The starting design is a 63-residue minibinder that sits against a largely helical surface of its target, a ubiquitin ligase from pithoviruses. Every structure and effect described here rests on computational prediction, not measurement.

Target sequence: MSLNIITADAVSFTLTQDEVKRIPLLAKMSEDCAGEVSEEIAVTVESGPLKNVLAWINKKEEDKFWPSYEKHDIFAILMASDYFDMDDLLKEGAKYVADFTKGMTVEQLREYYEKEDDFTDEERAEIERENKWMENL

Starting design: PSSERFKKIIREVFVEIMKEEGFSEKEIKKFKEKFAKADALEFAKKLAAGGKNVVEYIKKFIN

Modelled complex:
Amino acid sequence: MSLNIITADAVSFTLTQDEVKRIPLLAKMSEDCAGEVSEEIAVTVESGPLKNVLAWINKKEEDKFWPSYEKHDIFAILMASDYFDMDDLLKEGAKYVADFTKGMTVEQLREYYEKEDDFTDEERAEIERENKWMENL
Amino acid sequence: PSSERFKKIIREVFVEIMKEEGFSEKEIKKFKEKFAKADALEFAKKLAAGGKNVVEYIKKFIN
């Protein structure tokens, strides 16, 4: 049975039965409403993260999934995996984030963060000032 | 907002890394105690943003 989804950013998806089976939240909703689900199911995940979750589900063995994503997209995938109860996806992504910096030099880390920074320099400095002030009390 | 399940999984991932890197049982216990009071997503984001490798980040977190 396929399933119709509407995302938080109002994008419609039609998921195959195989995809639904791989997403525990949706598999449970499908079972609980068997034969009666005819309308779109609203989720709080945006279309970008959902596409990436589906790409993970449908990936081939030789695909390098995690390196193709910037850190912002990876965290969005982690949040989507939590919403969908996808423990294996969550474990994989968390392991990738943690291992990502393990062998990098200070120079390599600086280059990476200059290019992929989620915060402006001002925002980062403000966070650091607040943290430091609280530590000194 | 992350779930308790999310938090447990993140904790398990980082405890496994600590064991691989030779952290002591005292250090792992300290991590678990401090991590119980932390936001799991913000913990991971600060690692990614902070310019430290995971071993250095964990050492600072537990101290």
């Amino acid at each position: 049975m396929s399933l119709n989804i509407i995302t938080a950013d109002a994008v419609s998806f039609t998921l195959t039965q195989d995809e639904v089976k791989r997403i525990p939240l949706l598999a449970k909703m499908s079972e609980d409403c068997a034969g009666e689900v005819s309308e779109e199911i609203a989720v709080t995940v945006e279309s970008g993260p959902l596409k990436n979750v589906l790409a993970w589900i449908n990936k081939k063995e030789e695909d390098k999934f995690w390196p193709s994503y910037e850190k912002h997209d990876i965290f969005a995938i982690l949040m989507a995996s939590d919403y969908f109860d996808m423990d294996d996806l969550l474990k994989e992504g968390a392991k990738y984030v943690a291992d990502f910096t393990k062998g990098m030099t200070v120079e390599q880390l600086r280059e990476y963060y200059e290019k992929e920074d989620d915060f402006t320099d001002e925002e980062r400095a403000e966070i650091e000032r607040e943290n430091k002030w609280m530590e000194n009390l | 907002p992350s779930s308790e399940r999310f938090k447990k999984i993140i904790r398990e991932v980082f405890v496994e890394i600590m064991k691989e890197e030779g952290f002591s049982e005292k250090e792992i216990k300290k991590f678990k105690e401090k991590f119980a009071k932390a936001d799991a997503l913000e913990f991971a984001k600060k690692l990614a943003a902070g310019g430290k490798n995971v071993v250095e980040y964990i050492k600072k977190f537990i101290n």

Binder helix 1 lays Phe6, Ile9, Val13 and Phe14 along a target surface that includes Leu78, Leu90, Ala94 and Ala98. Salt bridges flank this stripe, joining binder Arg5 to target Asp85 and Asp87, and binder Glu20 and Glu21 to target lysines. Binder helix 3 covers target Phe75, while binder Asn53 and Val54 meet the target around Thr101.

## Step 1: K52L

With K52L, the binder likely ranks above the starting design, and the substitution is carried forward. Lysine and leucine at this loop position both only graze target Thr101 and Leu109. Elsewhere, binder Phe6 gains contact with target Met79, and binder Ile17 loses target Ala98. These small changes do not clearly explain the gain.

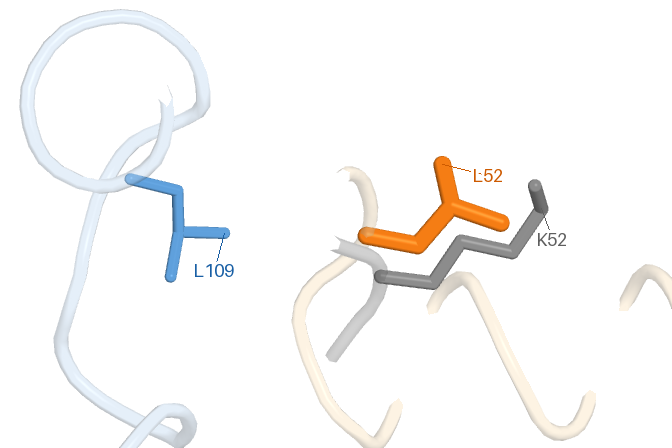
K52L beside target Leu109, with the old side chain in gray, the new one in orange and target residues in blue. Each close-up shows one of several predicted models, with close polar atoms joined by dashes; some don't hold up in repeat predictions, and the text doesn't count them.

## Step 2: E20Y

Variant E20Y is predicted to be a severely compromised binder and is dropped. Binder Glu20 in helix 1 forms salt bridges with target Lys95 and Lys102, whereas the tyrosine variant cannot be placed reliably. This basic patch probably needs a negative charge, which tyrosine lacks.

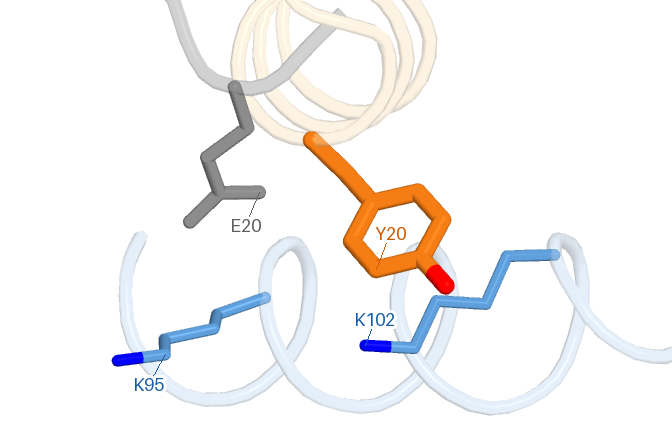
E20Y with target Lys95 and Lys102.

## Step 3: F6Y

The F6Y change decreases predicted affinity and is not kept. Binder Phe6 in helix 1 nestles among target Leu78, Met79, Asp82 and Leu90. With tyrosine, the binder docks differently and the ring meets target Phe75 instead. The added hydroxyl may be hard to accommodate in the original, mostly nonpolar site.

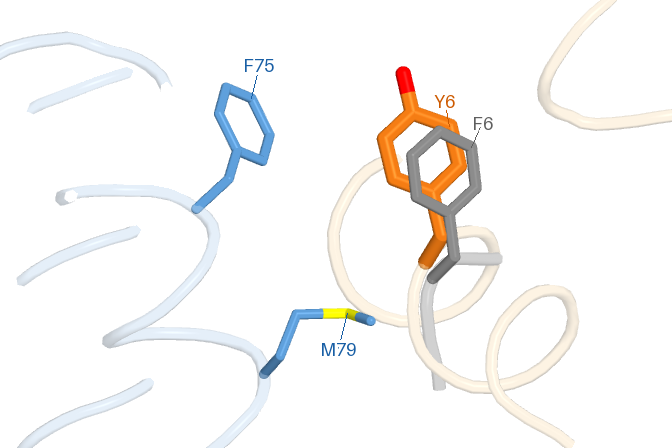
F6Y with target Phe75 and Met79, the old binder laid onto the new pose.

## Step 4: V54A

Under V54A, modelled affinity goes down, so valine stays. Binder Val54 in helix 4 rests against target Ala98 and Lys102. Alanine retains the Ala98 contact and a backbone hydrogen bond to target Thr101, but no longer reaches Lys102. Binder Leu47 gains target Val97, while binder Phe6 and Ala44 lose target Met79 and Phe75, respectively. Thinner packing plausibly accounts for the decline.

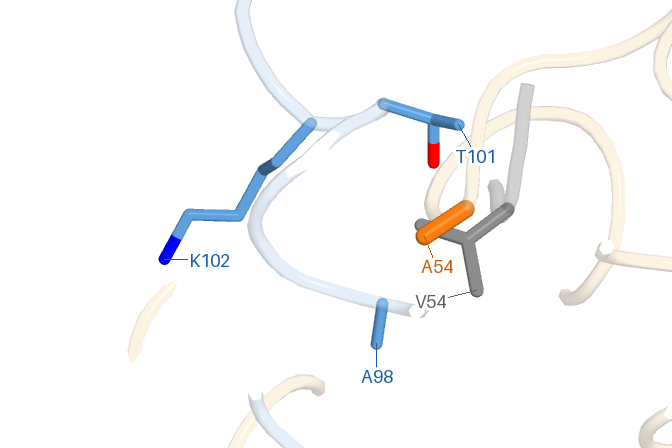
V54A with target Ala98, Thr101 and Lys102.

## Step 5: N53K

Relative to the running best, N53K is expected to bind far worse and is discarded. Binder Asn53, in a loop, lies against target Thr101 and hydrogen-bonds to the backbone of target Met104. The variant has no dependable binding mode, perhaps because lysine is too long to reproduce that close polar contact.

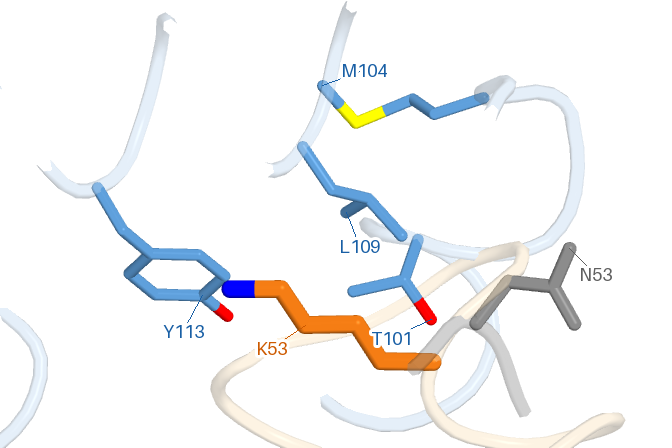
N53K laid onto the earlier design's pose, with target Thr101, Met104, Leu109 and Tyr113.

## Step 6: K46F

With K46F, the binder likely ranks far below the running best, and lysine is retained. Binder Lys46 in helix 3 has no persistent target contact, yet the variant's placement becomes uncertain. The contacts do not explain this, although an exposed aromatic ring could disturb the binder itself.

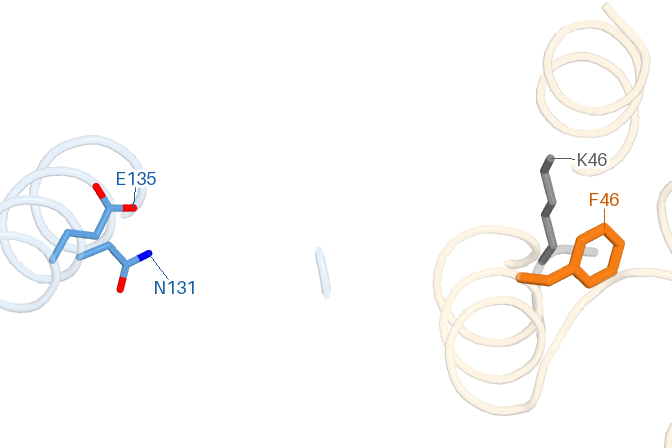
K46F with target Asn131 and Glu135.

## Step 7: I9L

Variant I9L is modelled as a much poorer binder and is set aside. Binder Ile9 in helix 1 fits against target Asp87, Leu90 and Lys91, but no convincing complex emerges with leucine. Because the two side chains match in size and differ in branching, the site appears sensitive to shape.

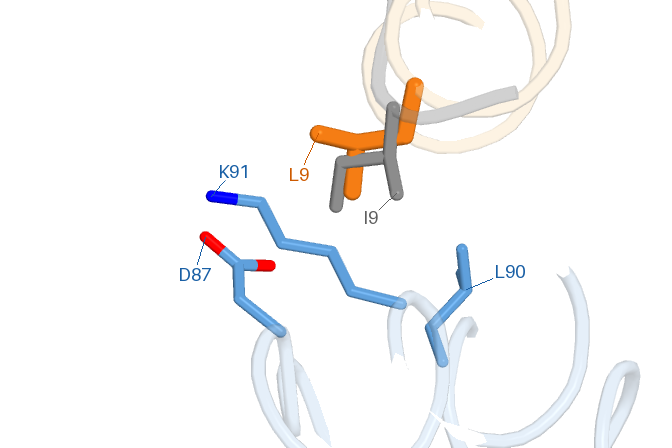
I9L with target Asp87, Leu90 and Lys91.

## Step 8: E56D

The E56D change leaves predicted affinity essentially unaltered and is not adopted. Binder Glu56 in helix 4 only brushes target Val106, and the shorter aspartate makes no lasting contact. The charge is preserved, and there seems to be little interaction to lose.

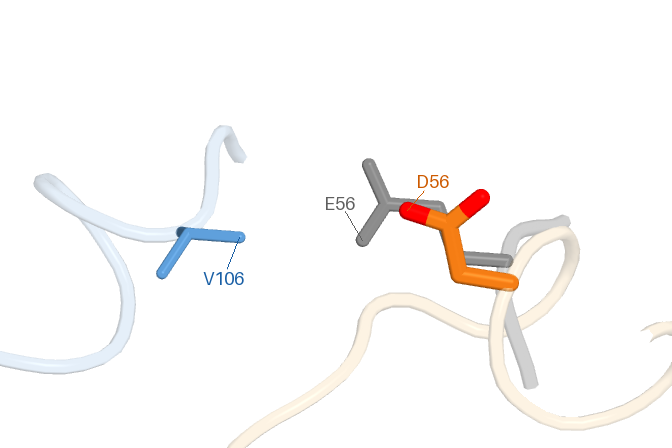
E56D with target Val106.

## Step 9: S2V

Under S2V, computed affinity goes up, and valine joins Leu52 in the running best. Binder Ser2, in the N-terminal loop, lies at the fringe of target Met79 and Asp82, and valine only skims Asp82. Binder Phe6 also loses its contact with target Met79, so the contacts offer no clear reason for the improvement.

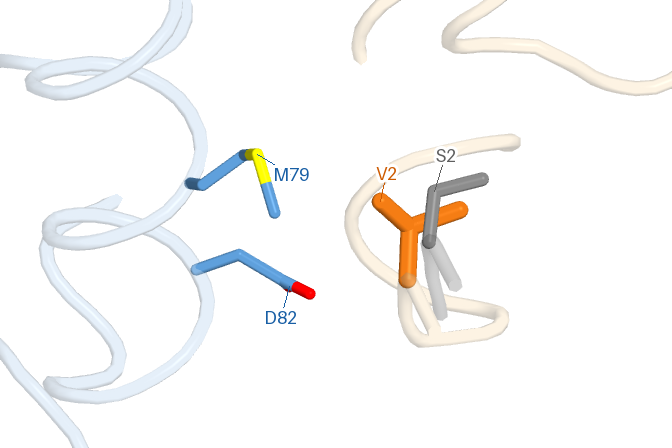
S2V with target Met79 and Asp82.

## Step 10: N53I

Relative to the running best, N53I is predicted to bind far worse and is rejected. Isoleucine cannot replace the side-chain hydrogen bond from binder Asn53 to the target Met104 backbone, and the variant finds no reliable position. Together with N53K, this suggests that the loop needs a compact polar residue here.

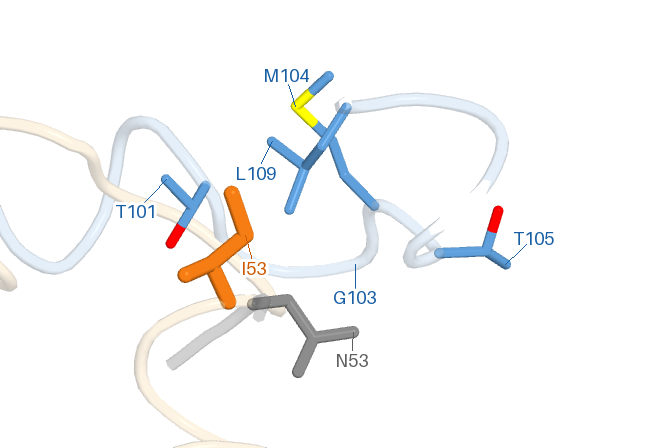
N53I laid onto the earlier design's pose, with target Thr101, Gly103, Met104, Thr105 and Leu109.

## Step 11: A44F

With A44F, the binder likely ranks alongside the running best, which stays unchanged. Binder Ala44 in helix 3 touches only target Phe75, while phenylalanine also reaches Leu78, Ala94 and Val97. Binder Val2 and Phe6 gain target Met79, and binder Val13 gains target Lys91. However, binder Phe6 loses target Leu78 and binder Leu41 loses target Phe75. The ring may fill space at its neighbors' expense.

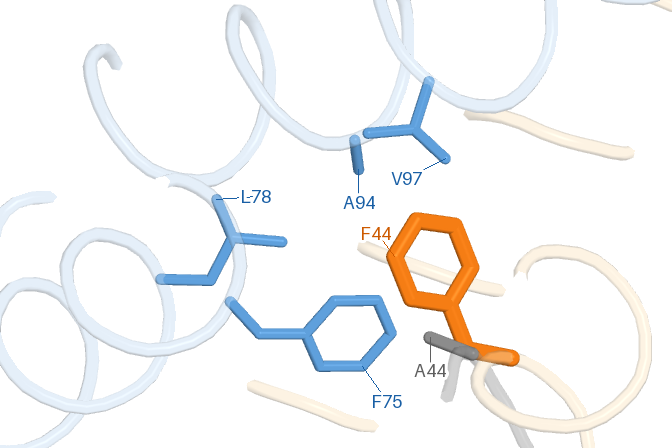
A44F with target Phe75, Leu78, Ala94 and Val97.

## Step 12: A44L

Variant A44L is predicted to be an improved binder and becomes the running best. Leucine keeps alanine's contact with target Phe75 and adds Val97. Binder Val13 gains target Lys91, while binder Glu21 loses its packing against target Lys102. Unlike phenylalanine, leucine preserves the contacts of binder Phe6 and Leu41, suggesting that it fills this nonpolar space without crowding.

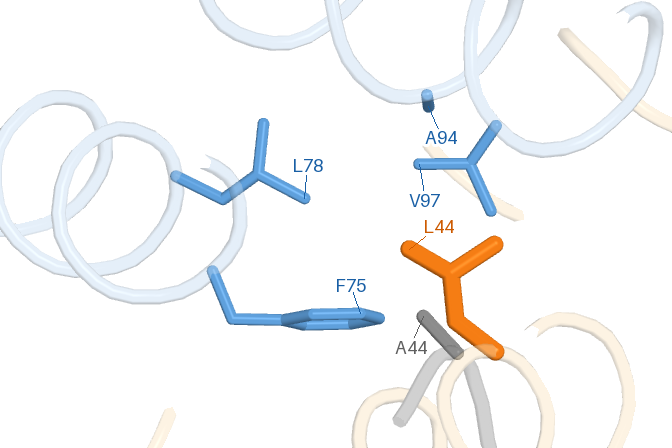
A44L with target Phe75, Leu78, Ala94 and Val97.

## Step 13: I9F

The I9F change sharply decreases modelled affinity, so isoleucine remains. Phenylalanine still meets target Asp87, Leu90 and Lys91, but the binder shifts and its Val13 loses target Lys91. The rigid ring probably fits only by displacing helix 1.

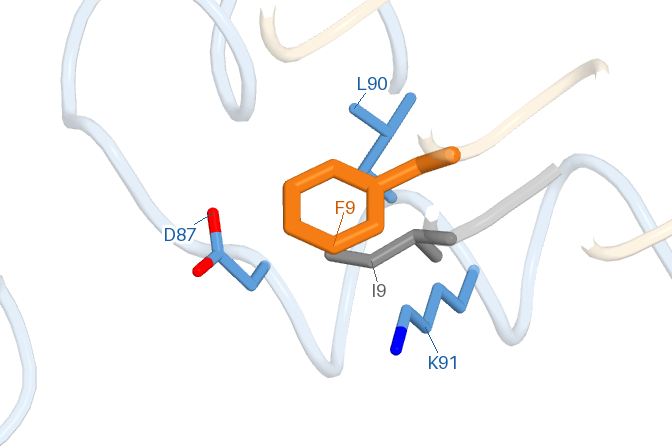
I9F with target Asp87, Leu90 and Lys91.

## Step 14: L44R

Under L44R, expected affinity falls steeply, and leucine is kept. Binder Leu44 lies against target Phe75 and Val97, whereas the arginine variant has no well-defined placement. Burying a charge is probably costly at a site that accepts alanine, leucine and phenylalanine.

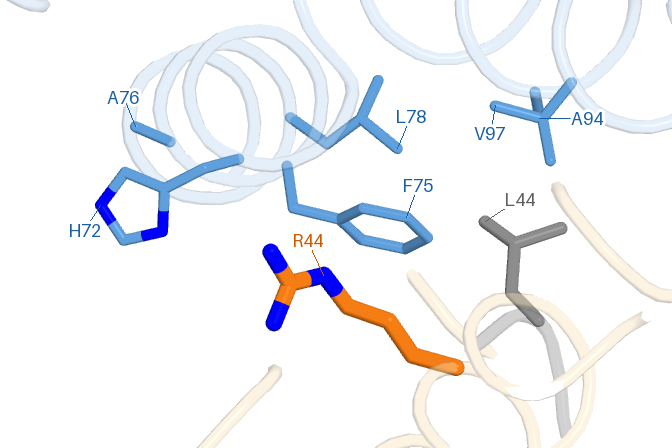
L44R laid onto the earlier design's pose, with target His72, Phe75, Ala76, Leu78, Ala94 and Val97.

## Step 15: L52E

Relative to the running best, L52E is predicted to bind about equally well and is not carried forward. Like leucine, glutamate makes only glancing contact with target Thr101 and Leu109. Since nonpolar and acidic residues perform alike, the K52L gain may owe more to removing lysine than to adding leucine.

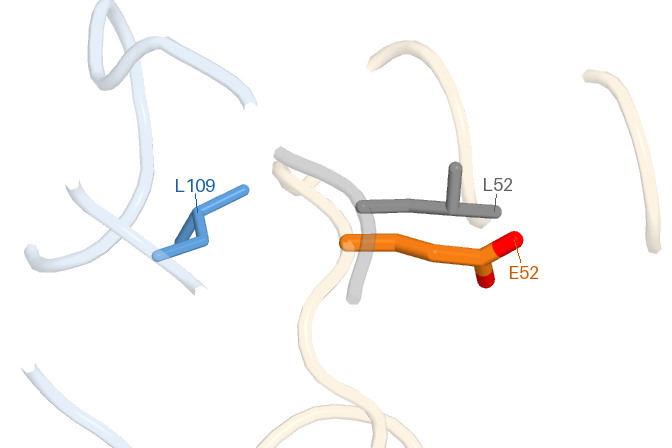
L52E with target Leu109.

## Step 16: I9M

With I9M, the binder likely ranks level with the running best, which keeps isoleucine. Methionine preserves the packing against target Asp87, Leu90 and Lys91. Binder Glu12 gains packing and a salt bridge with target Lys91, and binder Ile17 reaches target Lys95, without net benefit. Flexible, unbranched methionine may adapt where leucine and phenylalanine, both branched at the gamma carbon, cannot.

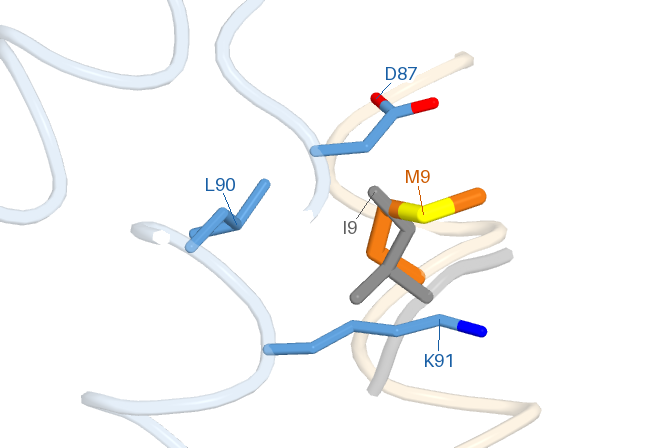
I9M with target Asp87, Leu90 and Lys91.

## Step 17: F6I

The F6I change greatly decreases predicted affinity and is dropped. Isoleucine retains target Asp82 and Leu90 but loses Leu78. Binder Ser3 also loses its backbone hydrogen bond to target Asp82, although binder Glu21 regains packing against target Lys102. Taken with F6Y, this suggests a site that needs both the reach and the nonpolar tip of phenylalanine.

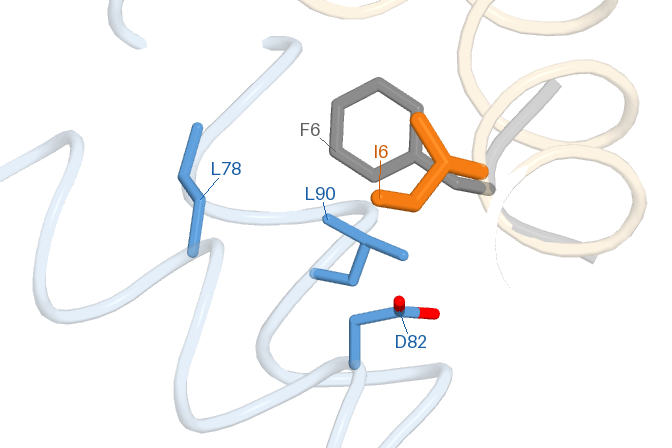
F6I with target Leu78, Asp82 and Leu90.

## The final design and what the target favors

The best design overall combines S2V, A44L and K52L. It ranks far above the start, with a confidently predicted interface.

Final design: PVSERFKKIIREVFVEIMKEEGFSEKEIKKFKEKFAKADALEFLKKLAAGGLNVVEYIKKFIN

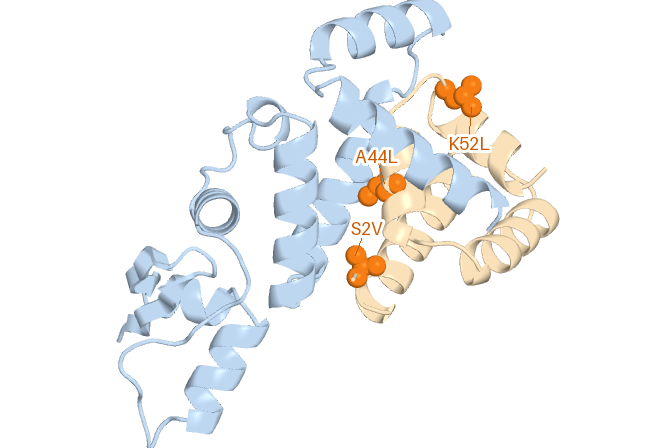
The whole final complex, with the target in pale blue, the binder in pale orange and side chains that differ from the start as orange spheres.

The predictions favor a closely fitted nonpolar core. On the binder, this means phenylalanine at position 6 against target Leu78 and Leu90, isoleucine or methionine at 9, leucine at 44 against target Phe75 and Val97, and valine at 54 against target Ala98 and Lys102. Around the core, they favor binder Glu20 near target Lys95 and binder Asn53 beside target Thr101. At the binder's periphery, valine is preferred to serine at 2, leucine or glutamate to lysine at 52, and lysine to phenylalanine at 46, though contacts explain these preferences poorly.

The predictions disfavor a hydroxyl or a shorter side chain at binder position 6, leucine or phenylalanine at 9, a buried positive charge at 44 and truncation at 54. They also argue against giving up the negative charge at 20 or the compact hydrogen-bonding group at 53.